# Reading an Antibody Interface on a Winged Helix-Turn-Helix Domain

The surface covered by this binder joins a helix rich in charged side chains to a strand and loop studded with arginines. It belongs to a winged helix-turn-helix domain-containing protein from Planctomycetota, a fold best known for binding DNA. The binder is an antibody Fv, a heavy and a light variable domain. Everything below is computed, not measured: a model built the structures, and its scoring of the interface supplied every outcome.

Target sequence: MTPNHRSNDPPTSAMAGRDMESSGLARMQRGRCLRAVIETPGLTAREIEDRTEVKAHKRLPELRQSGLVVNGPARVCRISGRRAMTWLPAKHATTSRGDCA

Starting design: VH: EVQLQESGPSLVKPSQTLSLTCSVTGDTSKVYRLSWIRKFPGNKLEYMGYINDEGDTYYHPSLKSRISITRDTSKNQYYLQLNSVTTEDTATYYCASLSRGVWGAGTTVTVSS VL: DIVLTQSPATLSVTPGDSVSLSCRASQSIYLDLHWYQQKSHESPRLLIKYASKRMSGIPSRFSGSGSGTDFTLSINSVETEDFGMYFCQQSRSMPFTFGGGTKLEIK

Binder residues carry the prefix H: (heavy) or L: (light), and target residues are called the target's. Numbering runs sequentially along each chain, so it may differ from standard antibody schemes.

In the starting model, the heavy chain covered the target's strand and loop from Arg78 to Arg82. H:Asp53 and H:Glu54 formed salt bridges with Arg82, and H:Asn52 hydrogen-bonded to the backbone of Gly81. The light chain covered the helix: L:Asp32 paired with Arg51, while L:Lys49 and L:Tyr50 both engaged Asp50. L:Arg92 sat near the target's Arg78, two like charges close together.

Each mutant below was compared with the template, the best design so far. A mutant that scored above the template replaced it.

## 1. H:Asp53Pro

The change H:Asp53Pro, in CDR-H2, scored below the template, which stayed as it was. H:Asp53 had formed a salt bridge with the target's Arg82. Proline lay only lightly against Ser80 and left that partner behind. The likely reason is charge: proline has none to offer an arginine.

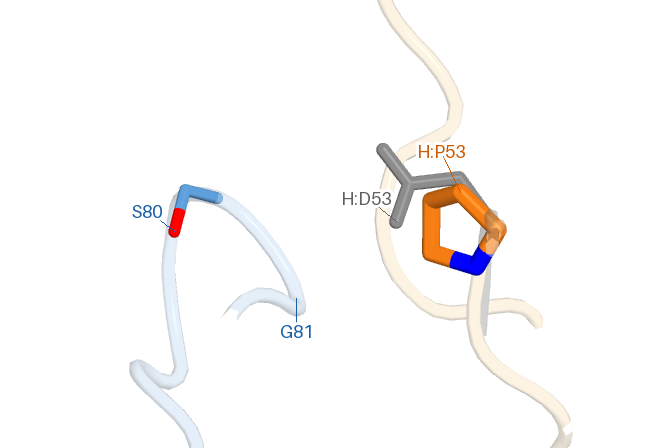
H:Asp53Pro, with the old side chain in gray, the new one in orange and the target's Ser80 and Gly81 in blue; the old binder is laid onto the new pose. Here and below, any dashes link polar atoms that lie close in one sampled model; the description keeps to bonds found in a majority of the models.

## 2. L:Leu31Ile

In CDR-L1, L:Leu31Ile ranked higher than the template and became the new one. Leucine had made slight contact with the target's Glu39; isoleucine made equally slight contact with Thr40 and Arg51. The two side chains are isomers, so size and polarity explain little. Larger differences appeared elsewhere: H:Tyr32 now hydrogen-bonded to and stacked against the target's Arg46, and L:Lys53 lay against Glu53. These may account for the gain, but the model does not show how the change produced them.

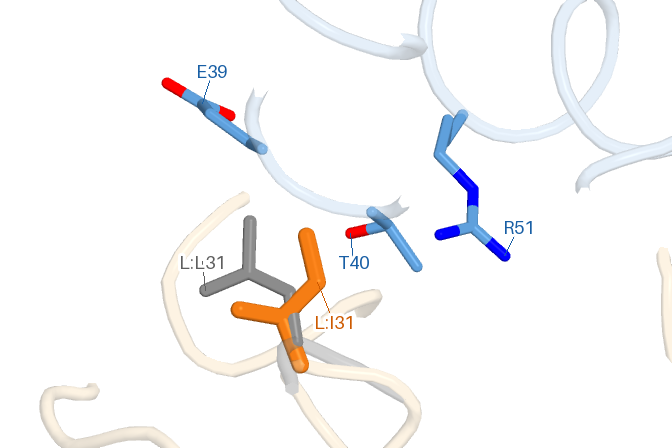
L:Leu31Ile, shown with the target's Glu39, Thr40 and Arg51.

## 3. H:Val31Thr

H:Val31Thr, in CDR-H1, ranked lower, and the template was kept. Neither valine nor threonine made a lasting contact with the target, and no other contact changed. The swap trades a greasy side chain for a polar one of similar size, but the contacts do not explain the result.

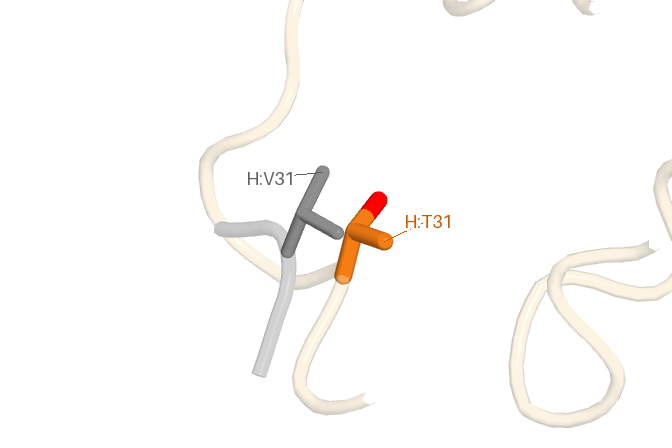
H:Val31Thr, with no target residue close enough to be drawn.

## 4. H:Arg33Ile

The mutant H:Arg33Ile, also in CDR-H1, scored above the template and replaced it. The arginine had hydrogen-bonded to the backbone of the target's Arg78 and Ile79 and rested against Ile79 and Ser80. Isoleucine kept only the contact with Ser80.

Other contacts shifted both ways. H:Tyr32 reached Ile79, L:Ile31 settled against Glu39 and L:Phe96 met Arg78, while H:Ser99, L:Lys53 and L:Arg92 each lost a packing contact. One possible reason for the gain is that a neutral side chain no longer placed a positive charge beside the target's Arg78. If so, that outweighed the lost hydrogen bonds.

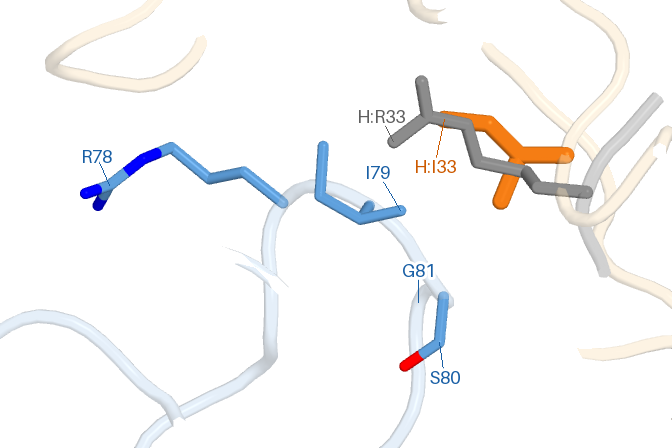
H:Arg33Ile, shown with the target's Arg78, Ile79, Ser80 and Gly81.

## 5. H:Val31Thr

H:Val31Thr was now made in the new template, and it scored level with it, so the template did not change. As before, neither side chain at this position held on to the target. The one recorded difference was that L:Ile31 no longer rested against Glu39. The same change had ranked lower in the earlier template, so its effect seems to depend on the surrounding design, for reasons the contacts do not reveal.

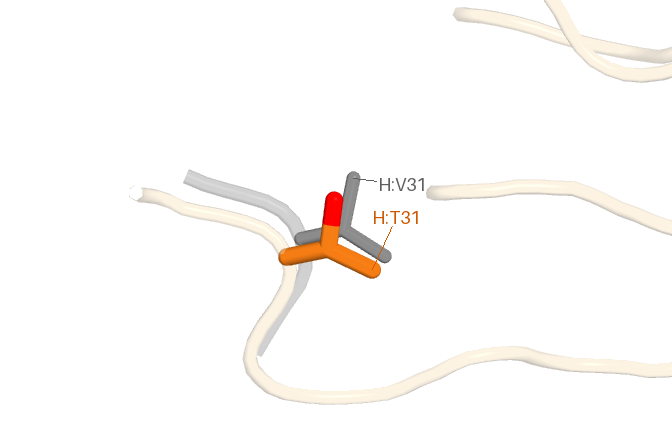
H:Val31Thr in the newer template, with no target residue close enough to be drawn.

## 6. L:Ser91Val

Level with the template: that was the score of L:Ser91Val, in CDR-L3, and the template was retained. Serine had hydrogen-bonded to the target's Arg78 through its own backbone, and valine did the same. Because the side chain took no part in that bond, exchanging a small polar group for a greasy one probably had little to disturb.

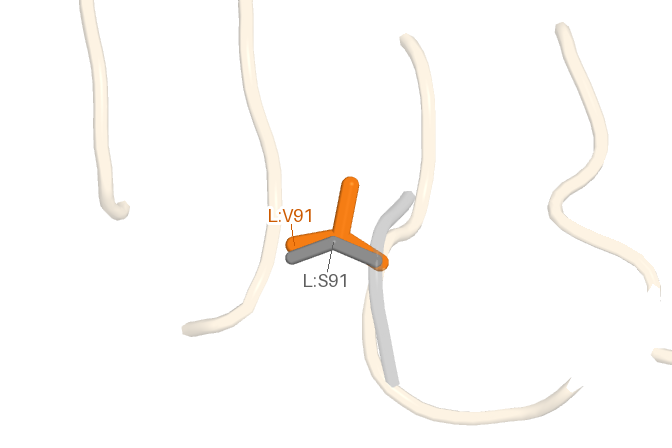
L:Ser91Val, with no target residue close enough to be drawn.

## 7. L:Tyr50Phe

L:Tyr50Phe, in CDR-L2, scored below the template, which therefore stood. Tyrosine had hydrogen-bonded to the target's Asp50 while its ring lay against Asp50 and Arg51. Phenylalanine kept the ring contacts and lost the hydrogen bond. Since the two residues differ only by a hydroxyl group, the missing bond to a charged aspartate is the likely cause.

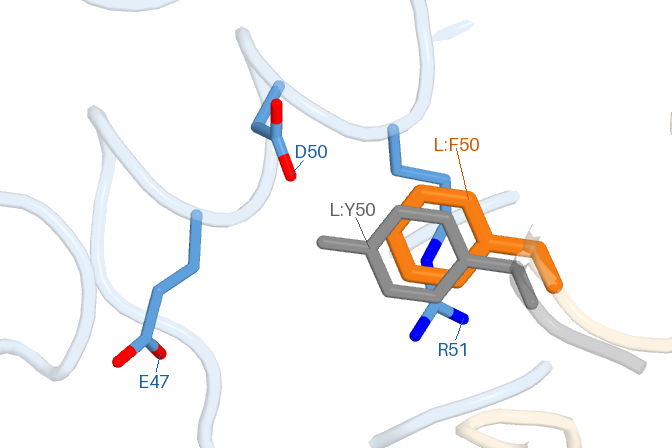
L:Tyr50Phe, shown with the target's Glu47, Asp50 and Arg51.

## 8. L:Ile31Val

With L:Ile31Val, the mutant ranked about even with the template, and nothing was carried forward. Isoleucine had rested against the target's Glu39 and Arg51, whereas the slightly smaller valine only grazed Arg51. Both are greasy side chains facing charged neighbors, so the lost contact was perhaps worth little.

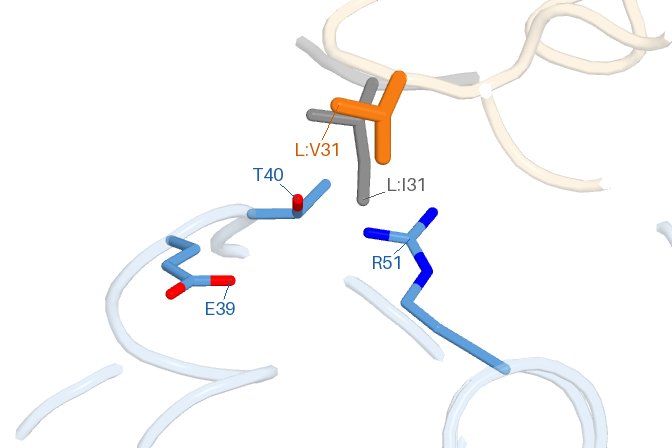
L:Ile31Val, shown with the target's Glu39, Thr40 and Arg51.

## 9. H:Asp53Ser

H:Asp53Ser ranked lower than the template, which was kept. The salt bridge between H:Asp53 and the target's Arg82 disappeared, and serine made only faint contact with Ser80. H:Tyr32 also lost its hold on Arg46, and H:Ile33 moved from Ser80 to Arg78. Serine is polar but uncharged, so the lost charge pairing is again a reasonable explanation, as it was for proline.

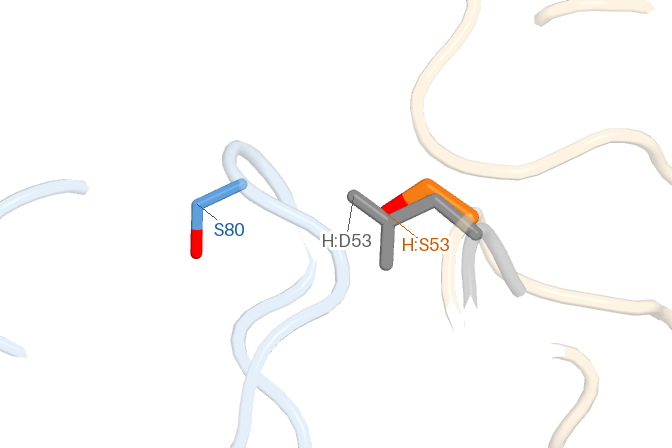
H:Asp53Ser, shown with the target's Ser80; the old binder is laid onto the new pose.

## 10. H:Leu34Trp

The change H:Leu34Trp, in CDR-H1, scored about the same as the template, so the template remained. Neither leucine nor the much larger tryptophan made a lasting contact with the target. L:Ile31 lost its contact with Glu39, with no visible effect on the score. A position that does not meet the target offers little direct chemistry to gain or lose.

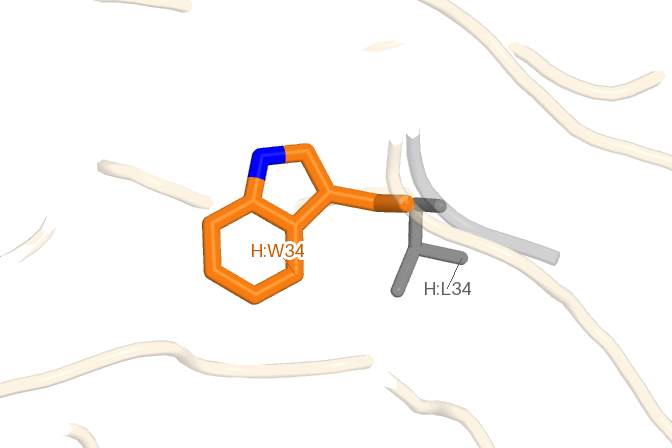
H:Leu34Trp, with no target residue close enough to be drawn.

## 11. L:Ile31Gln

L:Ile31Gln ranked level with the template and was not adopted. Isoleucine's contacts with the target's Glu39 and Arg51 gave way to a light touch on Glu39 and Thr40. Glutamine is polar and could in principle suit this charged surface, but no hydrogen bond formed in the model, which may be why it brought no advantage.

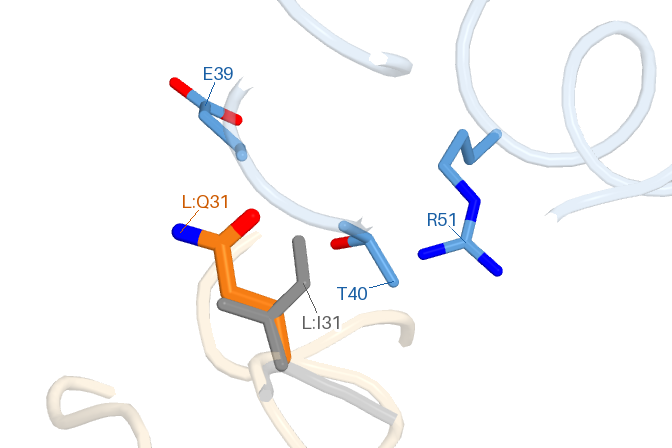
L:Ile31Gln, shown with the target's Glu39, Thr40 and Arg51.

## 12. H:Ile33Val

H:Ile33Val scored far below the template, which stayed in place. Valine still rested against the target's Ser80, just as isoleucine had. What vanished was next door: H:Tyr32 lost its hydrogen bond and packing with Arg46, and its contact with Ile79. Valine is slightly smaller, which may have left H:Tyr32 less well supported, but the contacts at position 33 itself do not explain so large a drop.

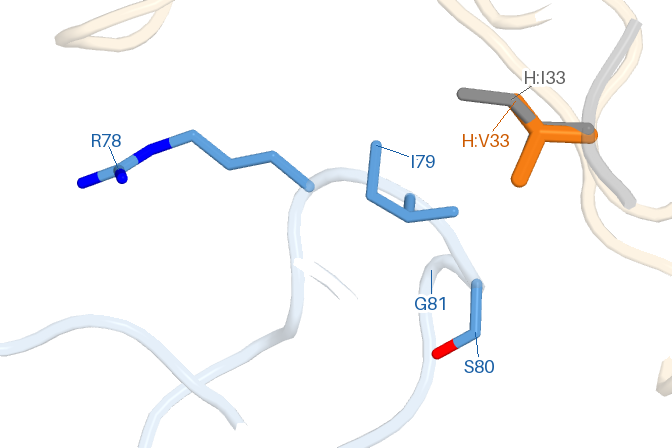
H:Ile33Val, shown with the target's Arg78, Ile79, Ser80 and Gly81.

## 13. L:Arg92Trp

L:Arg92Trp, in CDR-L3, ranked higher than the template and took its place. The arginine had sat close to the target's Arg78, like charge facing like charge, although its backbone hydrogen-bonded to that residue. Tryptophan kept the backbone bond and laid its side chain against Thr40 and Arg78. In exchange, L:Ile31 lost its packing on Glu39 and Arg51, and L:Phe96 its packing on Arg78. The likely benefit is a broad aromatic surface in place of a repelling charge.

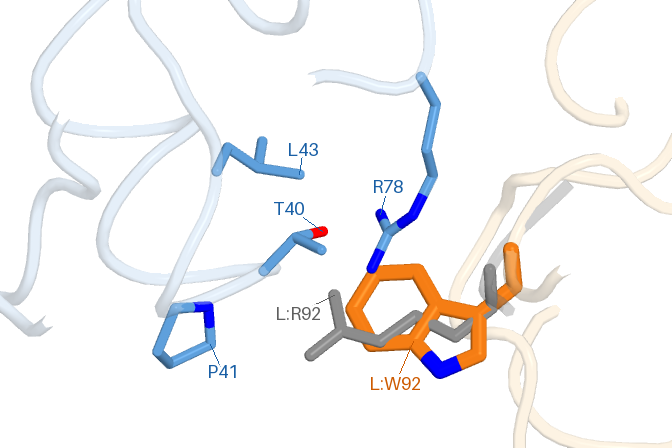
L:Arg92Trp, shown with the target's Thr40, Pro41, Leu43 and Arg78.

## 14. L:Asp32Ala

L:Asp32Ala, in CDR-L1, scored about the same as the template, which was retained. Aspartate's salt bridge with the target's Arg51 was gone, and alanine only brushed Arg75. The whole binder also shifted. H:Tyr50 gained contact with Val76 and a hydrogen bond to the backbone of Gly81, and H:Ile33 reached Gly81, while H:Tyr32 lost Arg46 and Ile79. The new contacts may have offset the lost charge pair, but with the pose altered, the value of that pair cannot be isolated.

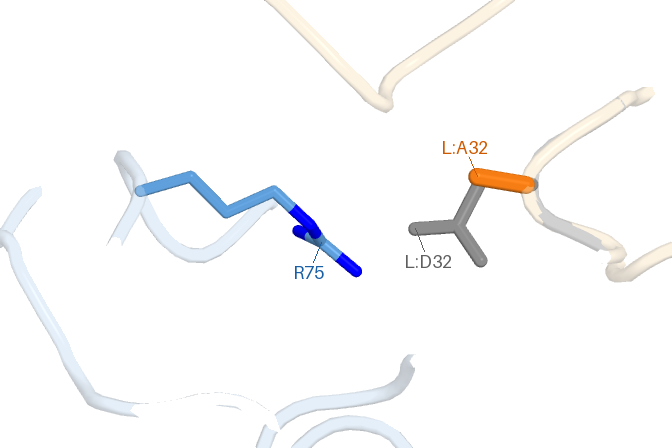
L:Asp32Ala, shown with the target's Arg75; the old binder is laid onto the new pose.

## 15. L:Tyr50Lys

The mutant L:Tyr50Lys scored far below the template, and the template held. Lysine formed a salt bridge with the target's Asp50, replacing tyrosine's hydrogen bond, but the packing on Asp50 and Arg51 was lost. New contacts from H:Ile33 and L:Ile31 did not make up for it. Opposite charge alone was apparently a poor substitute for an aromatic ring that also hydrogen-bonds.

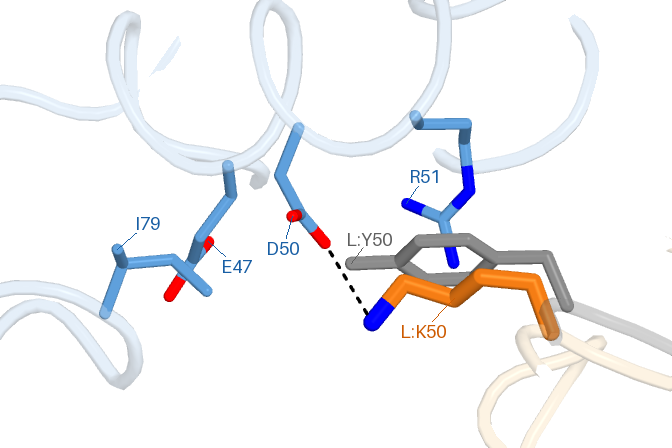
L:Tyr50Lys, shown with the target's Glu47, Asp50, Arg51 and Ile79.

## 16. L:Lys53Tyr

L:Lys53Tyr, in CDR-L2, ranked far lower than the template, which was left unchanged. Lysine had formed a salt bridge with the target's Glu53. Tyrosine made only slight contact with Arg51. It carries no positive charge to answer the glutamate, which is the probable reason for the drop.

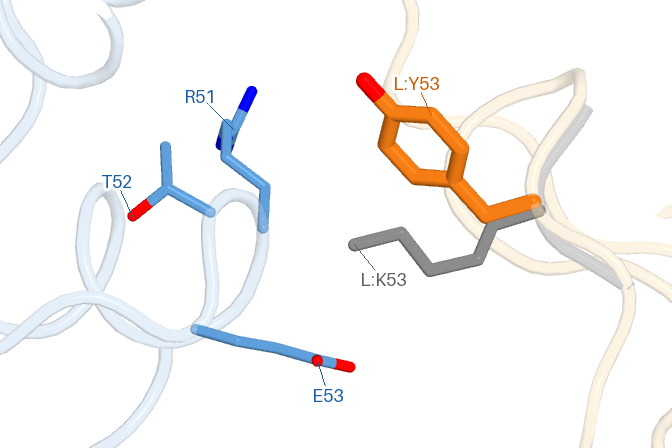
L:Lys53Tyr, shown with the target's Arg51, Thr52 and Glu53.

## The final design

The best design combined L:Leu31Ile, H:Arg33Ile and L:Arg92Trp, and it scored far above the starting design in the model's predictions.

Final design: VH: EVQLQESGPSLVKPSQTLSLTCSVTGDTSKVYILSWIRKFPGNKLEYMGYINDEGDTYYHPSLKSRISITRDTSKNQYYLQLNSVTTEDTATYYCASLSRGVWGAGTTVTVSS VL: DIVLTQSPATLSVTPGDSVSLSCRASQSIYIDLHWYQQKSHESPRLLIKYASKRMSGIPSRFSGSGSGTDFTLSINSVETEDFGMYFCQQSWSMPFTFGGGTKLEIK

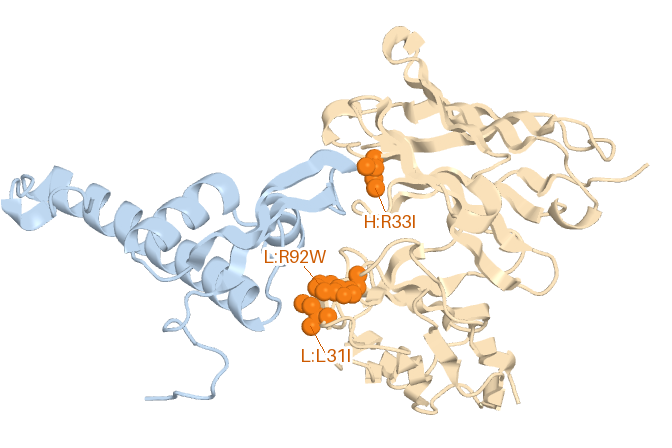
The whole final complex, with the target in pale blue, the binder in pale orange and the side chains that differ from the start as orange spheres.

## What this target wants from a binder

The predictions favor matching the target's charges. At H:53, an acidic side chain facing the target's Arg82 is preferred, since both proline and serine scored lower. At L:53, a basic side chain facing Glu53 is favored over tyrosine, the only alternative tried. L:50 wants tyrosine's full combination: phenylalanine kept the ring without the hydrogen bond, lysine kept a polar partnership without the ring, and both scored lower.

Near the target's Arg78, the predictions favor giving up positive charge. Isoleucine outscored arginine at H:33, and tryptophan outscored arginine at L:92. Charge is not the whole story at H:33, however, because neutral valine scored far below isoleucine.

Other positions look more forgiving. At L:31, isoleucine outscored leucine, yet valine and glutamine later matched isoleucine. Alanine at L:32 also held level, though only with a shifted pose. Changes at L:91 and H:34 made little difference, and threonine at H:31 ranked lower in one template and level in another. H:Asn52, H:Glu54 and L:Lys49 also make polar or charged contacts in the final model, but they were never varied, so their importance remains an expectation.

What to avoid, on these predictions, is removing a charge that has an opposite partner, placing arginine beside the target's Arg78, or trading an aromatic ring for charge alone.